Designing a minibinder against a thioredoxin-dependent peroxiredoxin

The target was a thioredoxin-dependent peroxiredoxin from Betaproteobacteria.

Target sequence: MTRRILARLAAFGLASIGLSPALAALDIGDPVPKFTATAALGGKAFTYSLADALAKGPVVVYFFPAAGTTDCNIEAHAFAEAMEQFEAVGASVIGVSADDIETLKDFSVKQCQSKFPVAADRSKVVIEGFDAVMQTRPDFANRLSYVVAPNGTVAYYYQNLNPDKHVERMLNALKALPKQTAQR

Starting binder: QEPEATVEFEEKDGQLVPKFKGPGAKALKDAYMKKYVEILEKNGIDPIGAPSEKQNQIMIKEMQAWLDSQ

In silico complex, binder last:
């Protein structure tokens, strides 16, 4: 069997360009797992329920590889700085990684500025259910953000190892959602 | 004629993002990811952080060479 591949990669090989892995995520419209997990907010552990959060509005579920690394700190800081904008559109934010809860307690204060919770998914059940395993390092979550509509389906996703655009893309997608009706 | 699979690259946010098309797109996507992992391992590149400019150039060069050989 002869396979023909058309590729023009080197034409844009300037110094600042990176090469992305193949994208992998749940599809727009797919149901998400309505998980519970131990999470940290402001240095305190609690049980997070995605179902309870969705009853109040859309949820940004963002996955990150490892707390305390440079890009994860940048991303968490950006989400924290934008929390008033998320709240203004009726949304909440939950970060998810495979880090242990003690690591995430510290991260929740220092990098998340006590503005949003982060969930510890050591078993990767949540990460796997969102198709958010880092294919190159399966012990870690990918850098992948979802907007989950109140009905529990994927409204949008953005996968990029560069942390810089995740907040902007989540806010834009939230503003494009149909007007939410509170669940009864 | 055998079904064609193509990969094209779109620049988004400083990354060349592969787009796979055609009847064999899934198989080509899987092969691309296998090669992507091999390039990282061969060159000692940590996938969690952003690769350096030099590492990105290596990855692009090696992926281009592999794609040209297919």
């Amino acid at each position: 069997m002869t396979r023909r591949i058309l590729a023009r990669l080197a034409a844009f090989g300037l110094a600042s360009i990176g090469l992305s892995p193949a994208l992998a995520a749940l599809d727009i419209g797919d149901p998400v797992p309505k998980f519970t997990a131990t999470a940290a907010l402001g240095g305190k552990a609690f049980t997070y329920s995605l179902a309870d959060a969705l009853a109040k509005g859309p949820v940004v579920v963002y996955f990150f590889p490892a707390a305390g690394t440079t890009d994860c700190n940048i991303e968490a800081h950006a989400f924290a700085e934008a929390m008033e904008q998320f709240e203004a559109v009726g949304a909440s934010v939950i970060g998810v990684s495979a880090d242990d809860i003690e690591t995430l307690k510290d991260f929740s204060v220092k990098q998340c500025q006590s503005k949003f919770p982060v969930a510890a998914d050591r078993s990767k059940v949540v990460i796997e259910g969102f198709d958010a395993v880092m294919q190159t390092r399966p012990d870690f979550a990918n850098r992948l953000s979802y907007v989950v509509a109140p009905n529990g389906t994927v409204a949008y996703y953005y996968q990029n190892l560069n942390p810089d655009k995740h907040v902007e893309r989540m806010l834009n997608a939230l503003k494009a959602l149909p007007k939410q009706t509170a669940q009864r | 004629q055998e079904p064609e699979a193509t990969v094209e690259f779109e620049e988004k946010d400083g990354q060349l993002v592969p787009k796979f098309k055609g009847p064999g797109a899934k198989a080509l996507k899987d092969a691309y990811m296998k090669k992507y992992v091999e390039i990282l391992e061969k060159n000692g590149i940590d996938p969690i952080g952003a690769p350096s400019e030099k590492q990105n150039q290596i990855m692009i060069k090696e992926m281009q060479a592999w794609l040209d050989s297919q």

Every structure and outcome here reflects a computer's prediction of the interface, and none was measured at the bench.

The first step was F9->L, at a binder strand residue that lay against target L9 and L19. Predicted affinity stood level with that of the reference, the best design so far, and the replacement was dropped. Leucine still reached L19 and made a backbone hydrogen bond with target R8, so the aromatic ring seemed dispensable.

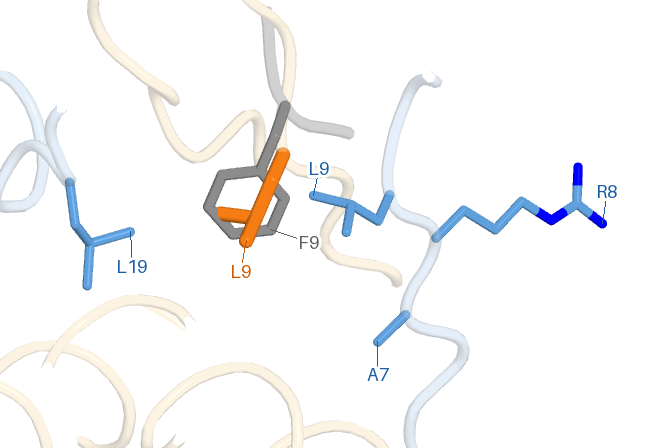
F9->L beside target R8, L9 and L19, with the old side chain gray, the new one orange and target residues blue. Here and below, any dashes link polar atoms that lie close in one sampled model; the description keeps to bonds found in a majority of the models.

Next came A50->G, in a binder loop whose backbone hydrogen-bonded to target D71. With glycine, the binder ended up weaker in the prediction, and alanine stayed. The bond disappeared, leaving only a graze with target L161. Glycine probably loosened the loop while offering no side chain in return.

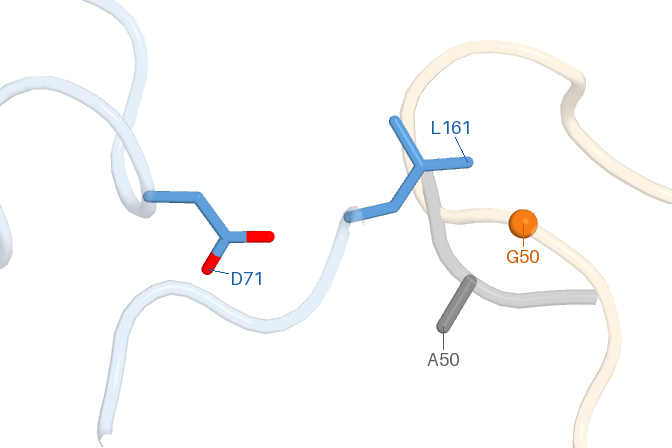
A50->G beside target D71 and L161.

L28->Y altered a residue in the binder's first helix that touched target I5. The variant was predicted to keep the reference's affinity and was set aside. Tyrosine found no steady partner, suggesting that the I5 contact contributed little.

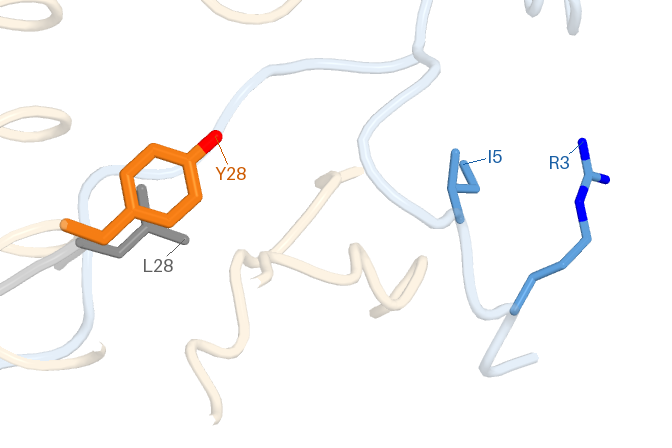
L28->Y near target R3 and I5.

D13->W replaced a binder loop aspartate that hydrogen-bonded to target Y158 and formed a salt bridge with R169. Computed affinity fell far below the reference's, and aspartate stayed. The variant could not be placed reliably, so its contacts are unknown. A bulky, uncharged ring presumably could not stand in for a carboxylate serving these polar partners.

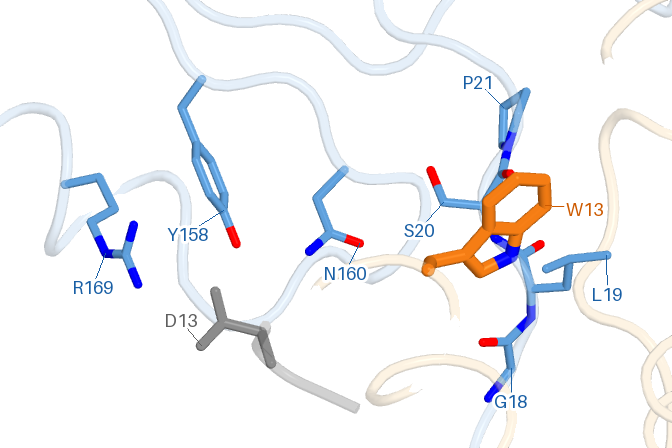
D13->W laid onto the earlier design's pose, near target Y158, N160 and R169.

The following step paired I48->V with M63->F. The binder's loop isoleucine had touched target P65, M134 and F140, and its second-helix methionine target L9 and L19. Together they gave a weaker predicted binder and were discarded. Valine lost M134 and phenylalanine lost L9. Poorer hydrophobic fit was plausible, but neither replacement could be blamed alone.

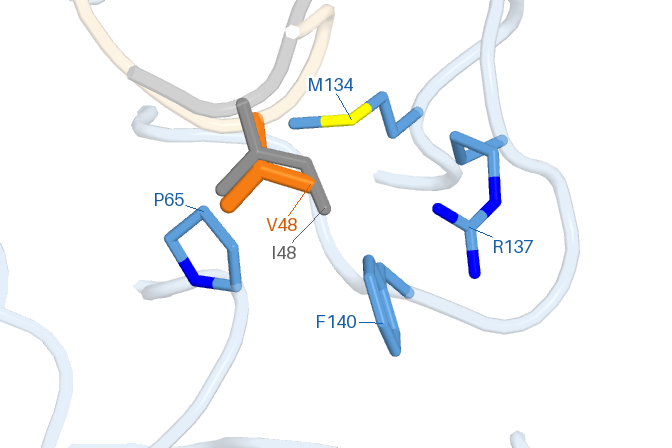
I48->V beside target P65, M134 and F140.

I60->F changed a residue in the binder's second helix that rested on target L9 and I17. The variant was expected to lose affinity and was dropped. Phenylalanine kept L9 but exchanged I17 for L14, perhaps because a rigid ring fitted poorly among these aliphatic side chains.

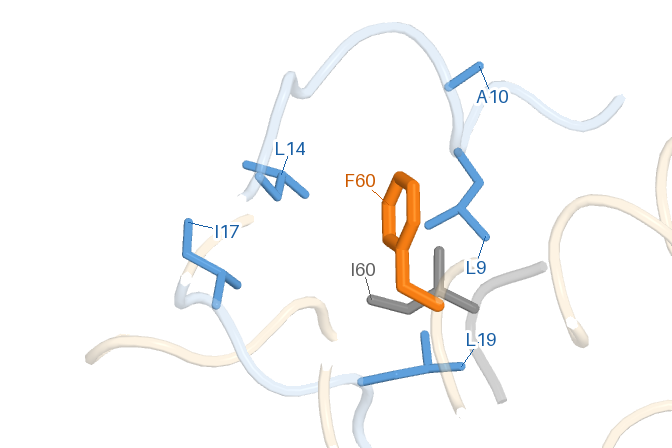
I60->F among target L9, L14 and I17.

L40->I reshaped a first-helix side chain of the binder that met target T136. Modelled affinity stood about level with the reference's, and leucine stayed. Isoleucine only brushed T136, so close contact from this position appeared unnecessary.

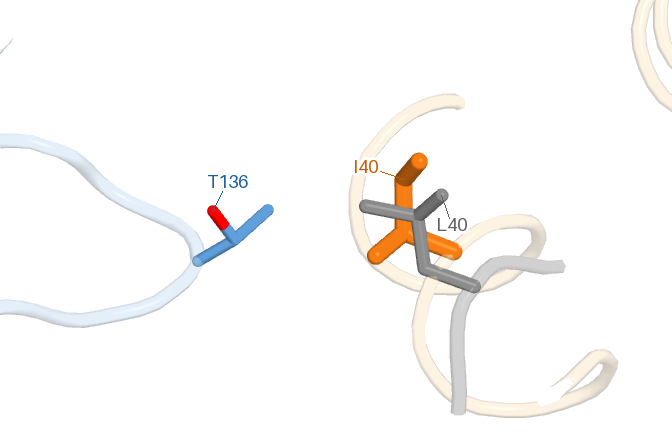
L40->I beside target T136.

T6->L and I60->M came together. The binder's strand threonine had touched target L6, and its isoleucine target L9 and I17. With both swapped, the design was predicted to bind much like the reference, and neither was kept. Leucine had no lasting contact, while methionine shifted to target L19, which binder M59 ceased to touch. A flexible chain may have been easier to accommodate than the earlier ring, though the pairing obscured individual effects.

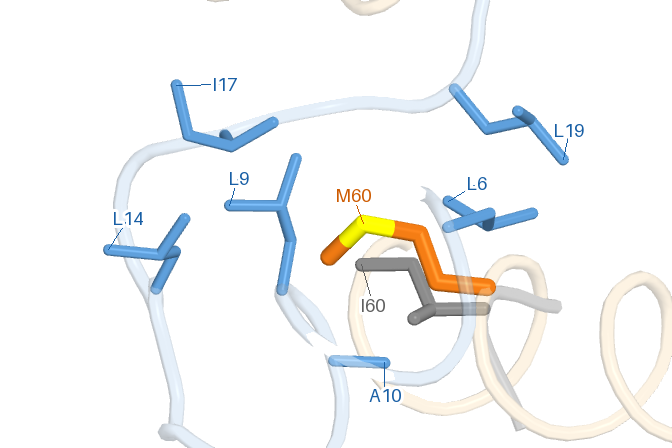
I60->M among target L9, I17 and L19.

V37->F enlarged a residue in the binder's first helix that sat against target T136. The variant was predicted to lose much of its affinity and was rejected. No trustworthy arrangement of the complex emerged. The likeliest reading was that space which suited valine could not hold a ring.

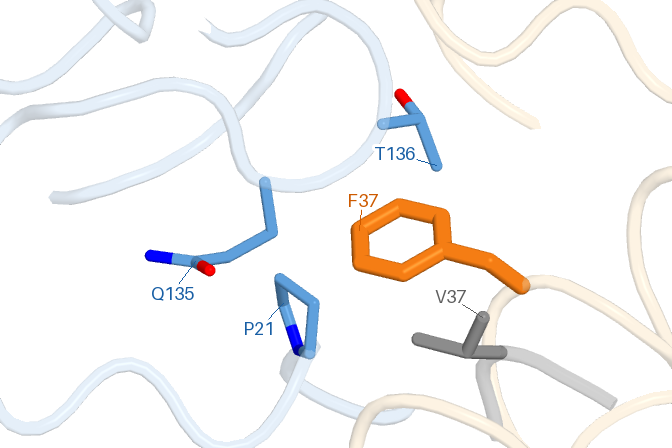
V37->F near target P21, Q135 and T136.

I48->N returned to the binder loop residue touching target P65, M134 and F140. Expected affinity stood far below the reference's, so isoleucine remained. The binding geometry was too uncertain to read, but a polar amide would be a poor partner for that nonpolar patch. With the earlier valine variant, this suggested a need for a substantial hydrophobic side chain.

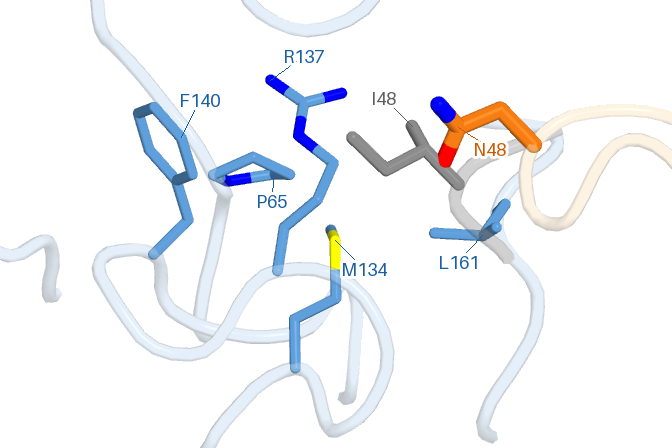
I48->N near target P65, M134 and F140.

L16->F altered the binder's second strand, where leucine touched target L9 and I17 and the backbone hydrogen-bonded to G18 and S20. The modelled binder ended up about as strong as the reference, and the replacement was left behind. Phenylalanine preserved these interactions and added target A10. Backbone pairing probably mattered more than the choice of hydrophobic side chain.

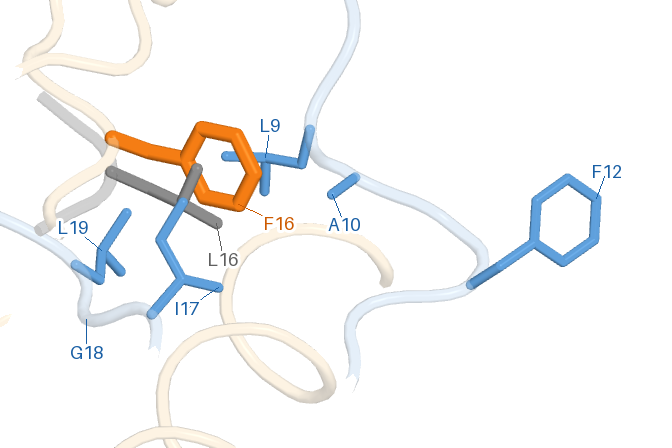
L16->F beside target L9, A10, I17 and G18.

E4->W was combined with V17->I. The glutamate, near the binder's N-terminus, had scarcely reached target R4, while the strand valine touched target L23. The variant was predicted to gain affinity and became the reference. Tryptophan lay against target R3 and I5 and made a backbone hydrogen bond with R4, as did binder Q1; isoleucine retained L23. Better anchoring of the terminus could explain the gain, but neither replacement was tested alone.

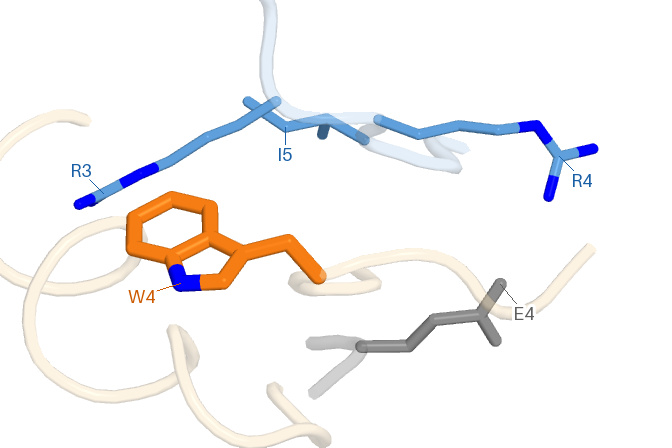
E4->W beside target R3, R4 and I5.

A50->L revisited the binder loop alanine whose backbone bonded to target D71. Computed affinity stood level with the new reference's, and alanine stayed. Leucine reached target L161 and N162, but the D71 bond was absent, so gain and loss may have cancelled.

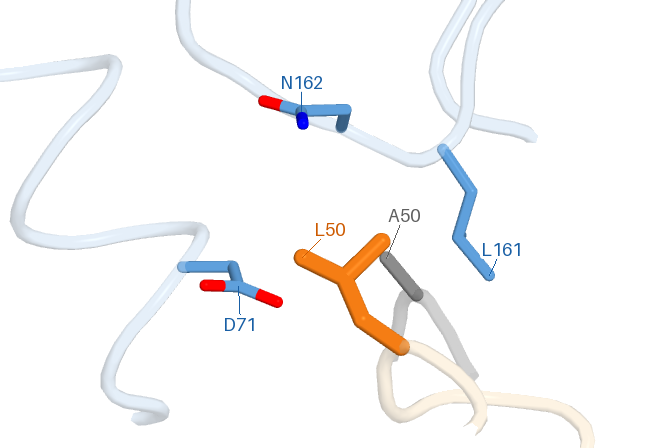
A50->L beside target D71, L161 and N162.

G49->S changed the neighboring binder glycine, which had only skimmed target D71. With serine, the design came out a stronger predicted binder and became the reference. Serine merely grazed target D71 and L161, although binder A50 now touched N162. These contacts hardly explained the gain; replacing glycine may have steadied the loop.

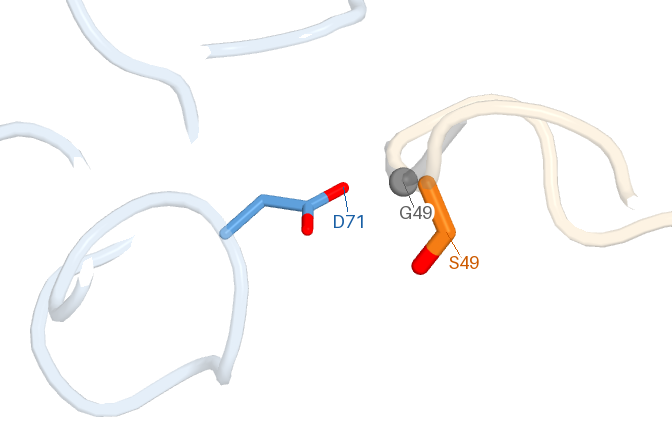
G49->S beside target D71.

P47->I was paired with I60->V. In this reference, the binder's loop proline touched target R137 and its helical isoleucine target I17. The variant was expected to lose affinity, and both replacements were dropped. The new isoleucine met target M134, T136 and L161, whereas valine fell almost out of reach of L9, I17 and L19. Either a looser loop or the shorter helical side chain could have been responsible.

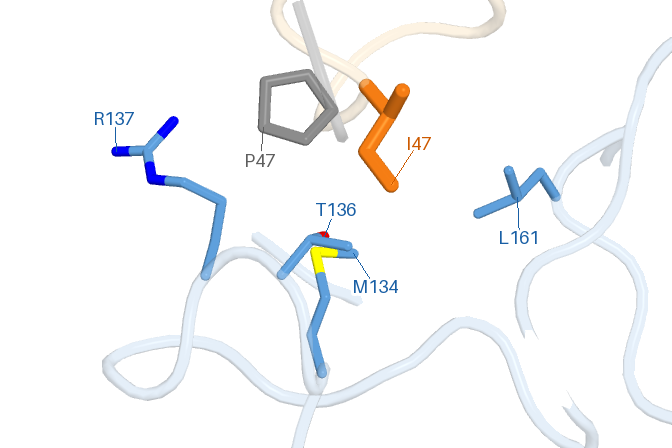
P47->I near target M134, T136, R137 and L161.

A50->L was then tried with S49 in place, where the binder's alanine bonded through its backbone to target D71 and touched N162. Predicted affinity rose above the reference's, and this design took over. Leucine reached L161 and N162 while keeping the D71 bond; elsewhere, binder K12 gained a backbone hydrogen bond to target N160, and binder I48 lost target M134. Only S49 distinguished this from the earlier attempt, so serine probably shaped the loop to allow both leucine's contacts and the D71 bond.

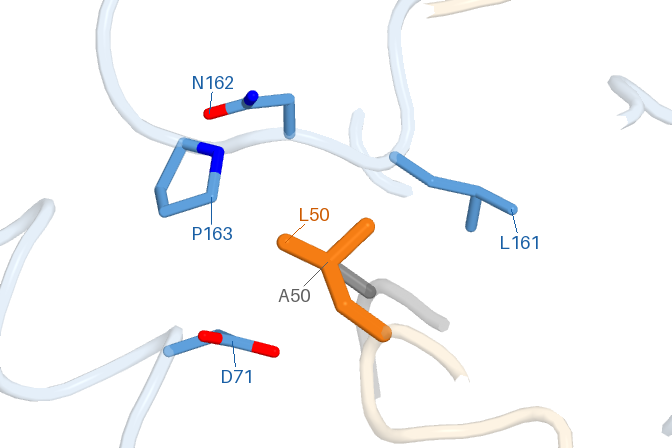
A50->L beside target D71, L161, N162 and P163.

P47->D put a charge in place of the binder proline lying against target T136 and R137. The design ended up a far weaker binder in the prediction, and proline stayed. No dependable placement was found, despite the prospect of a salt bridge with R137. Losing proline's rigidity and nonpolar surface may have outweighed any attraction.

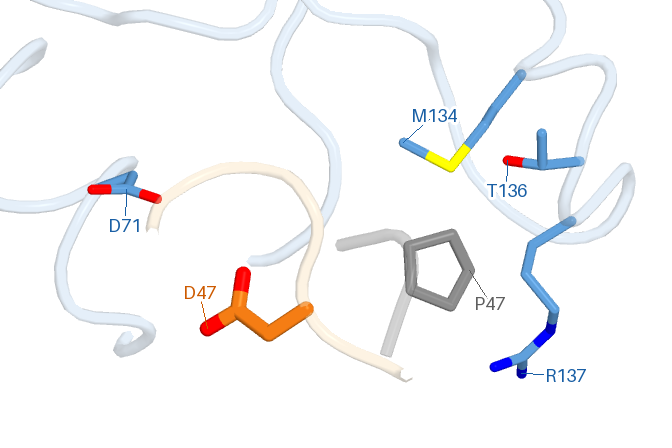
P47->D laid onto the earlier design's pose, near target M134, T136 and R137.

The best design carried E4->W, V17->I, G49->S and A50->L. It was predicted to bind far better than the start, with a confidently modelled interface.

Final binder: QEPWATVEFEEKDGQLIPKFKGPGAKALKDAYMKKYVEILEKNGIDPISLPSEKQNQIMIKEMQAWLDSQ

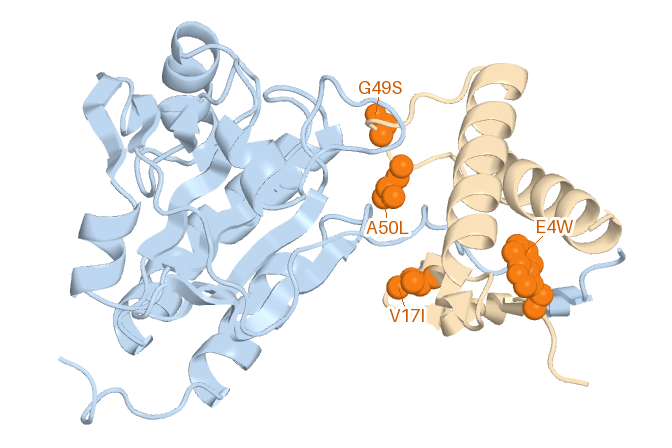
The whole final complex, with the target pale blue, the binder pale orange and side chains that differ from the start as orange spheres.

The predictions favored a binder that paired backbones with the target's N-terminal stretch: positions 4, 5 and 7 with target R4, L6 and R8, and positions 14 and 16 with G18 and S20. Around that pairing, binder positions 9, 16, 60 and 63 supplied hydrophobic side chains for target L9, I17 and L19, with some freedom at 9 and 16 but a preference for a long enough aliphatic chain at 60. Tryptophan at 4 and isoleucine at 17 were favored as a pair.

Elsewhere, the predictions favored aspartate at binder position 13 for target Y158 and R169, compact valine at 37 for T136, proline at 47 for T136 and R137, and isoleucine at 48 for F140. Leucine at 50 helped when serine preceded it, reaching target L161 and N162 while its backbone held D71. They argued against large rings at 13, 37 and 60, aspartate at 47, a polar side chain at 48 and glycine at 50.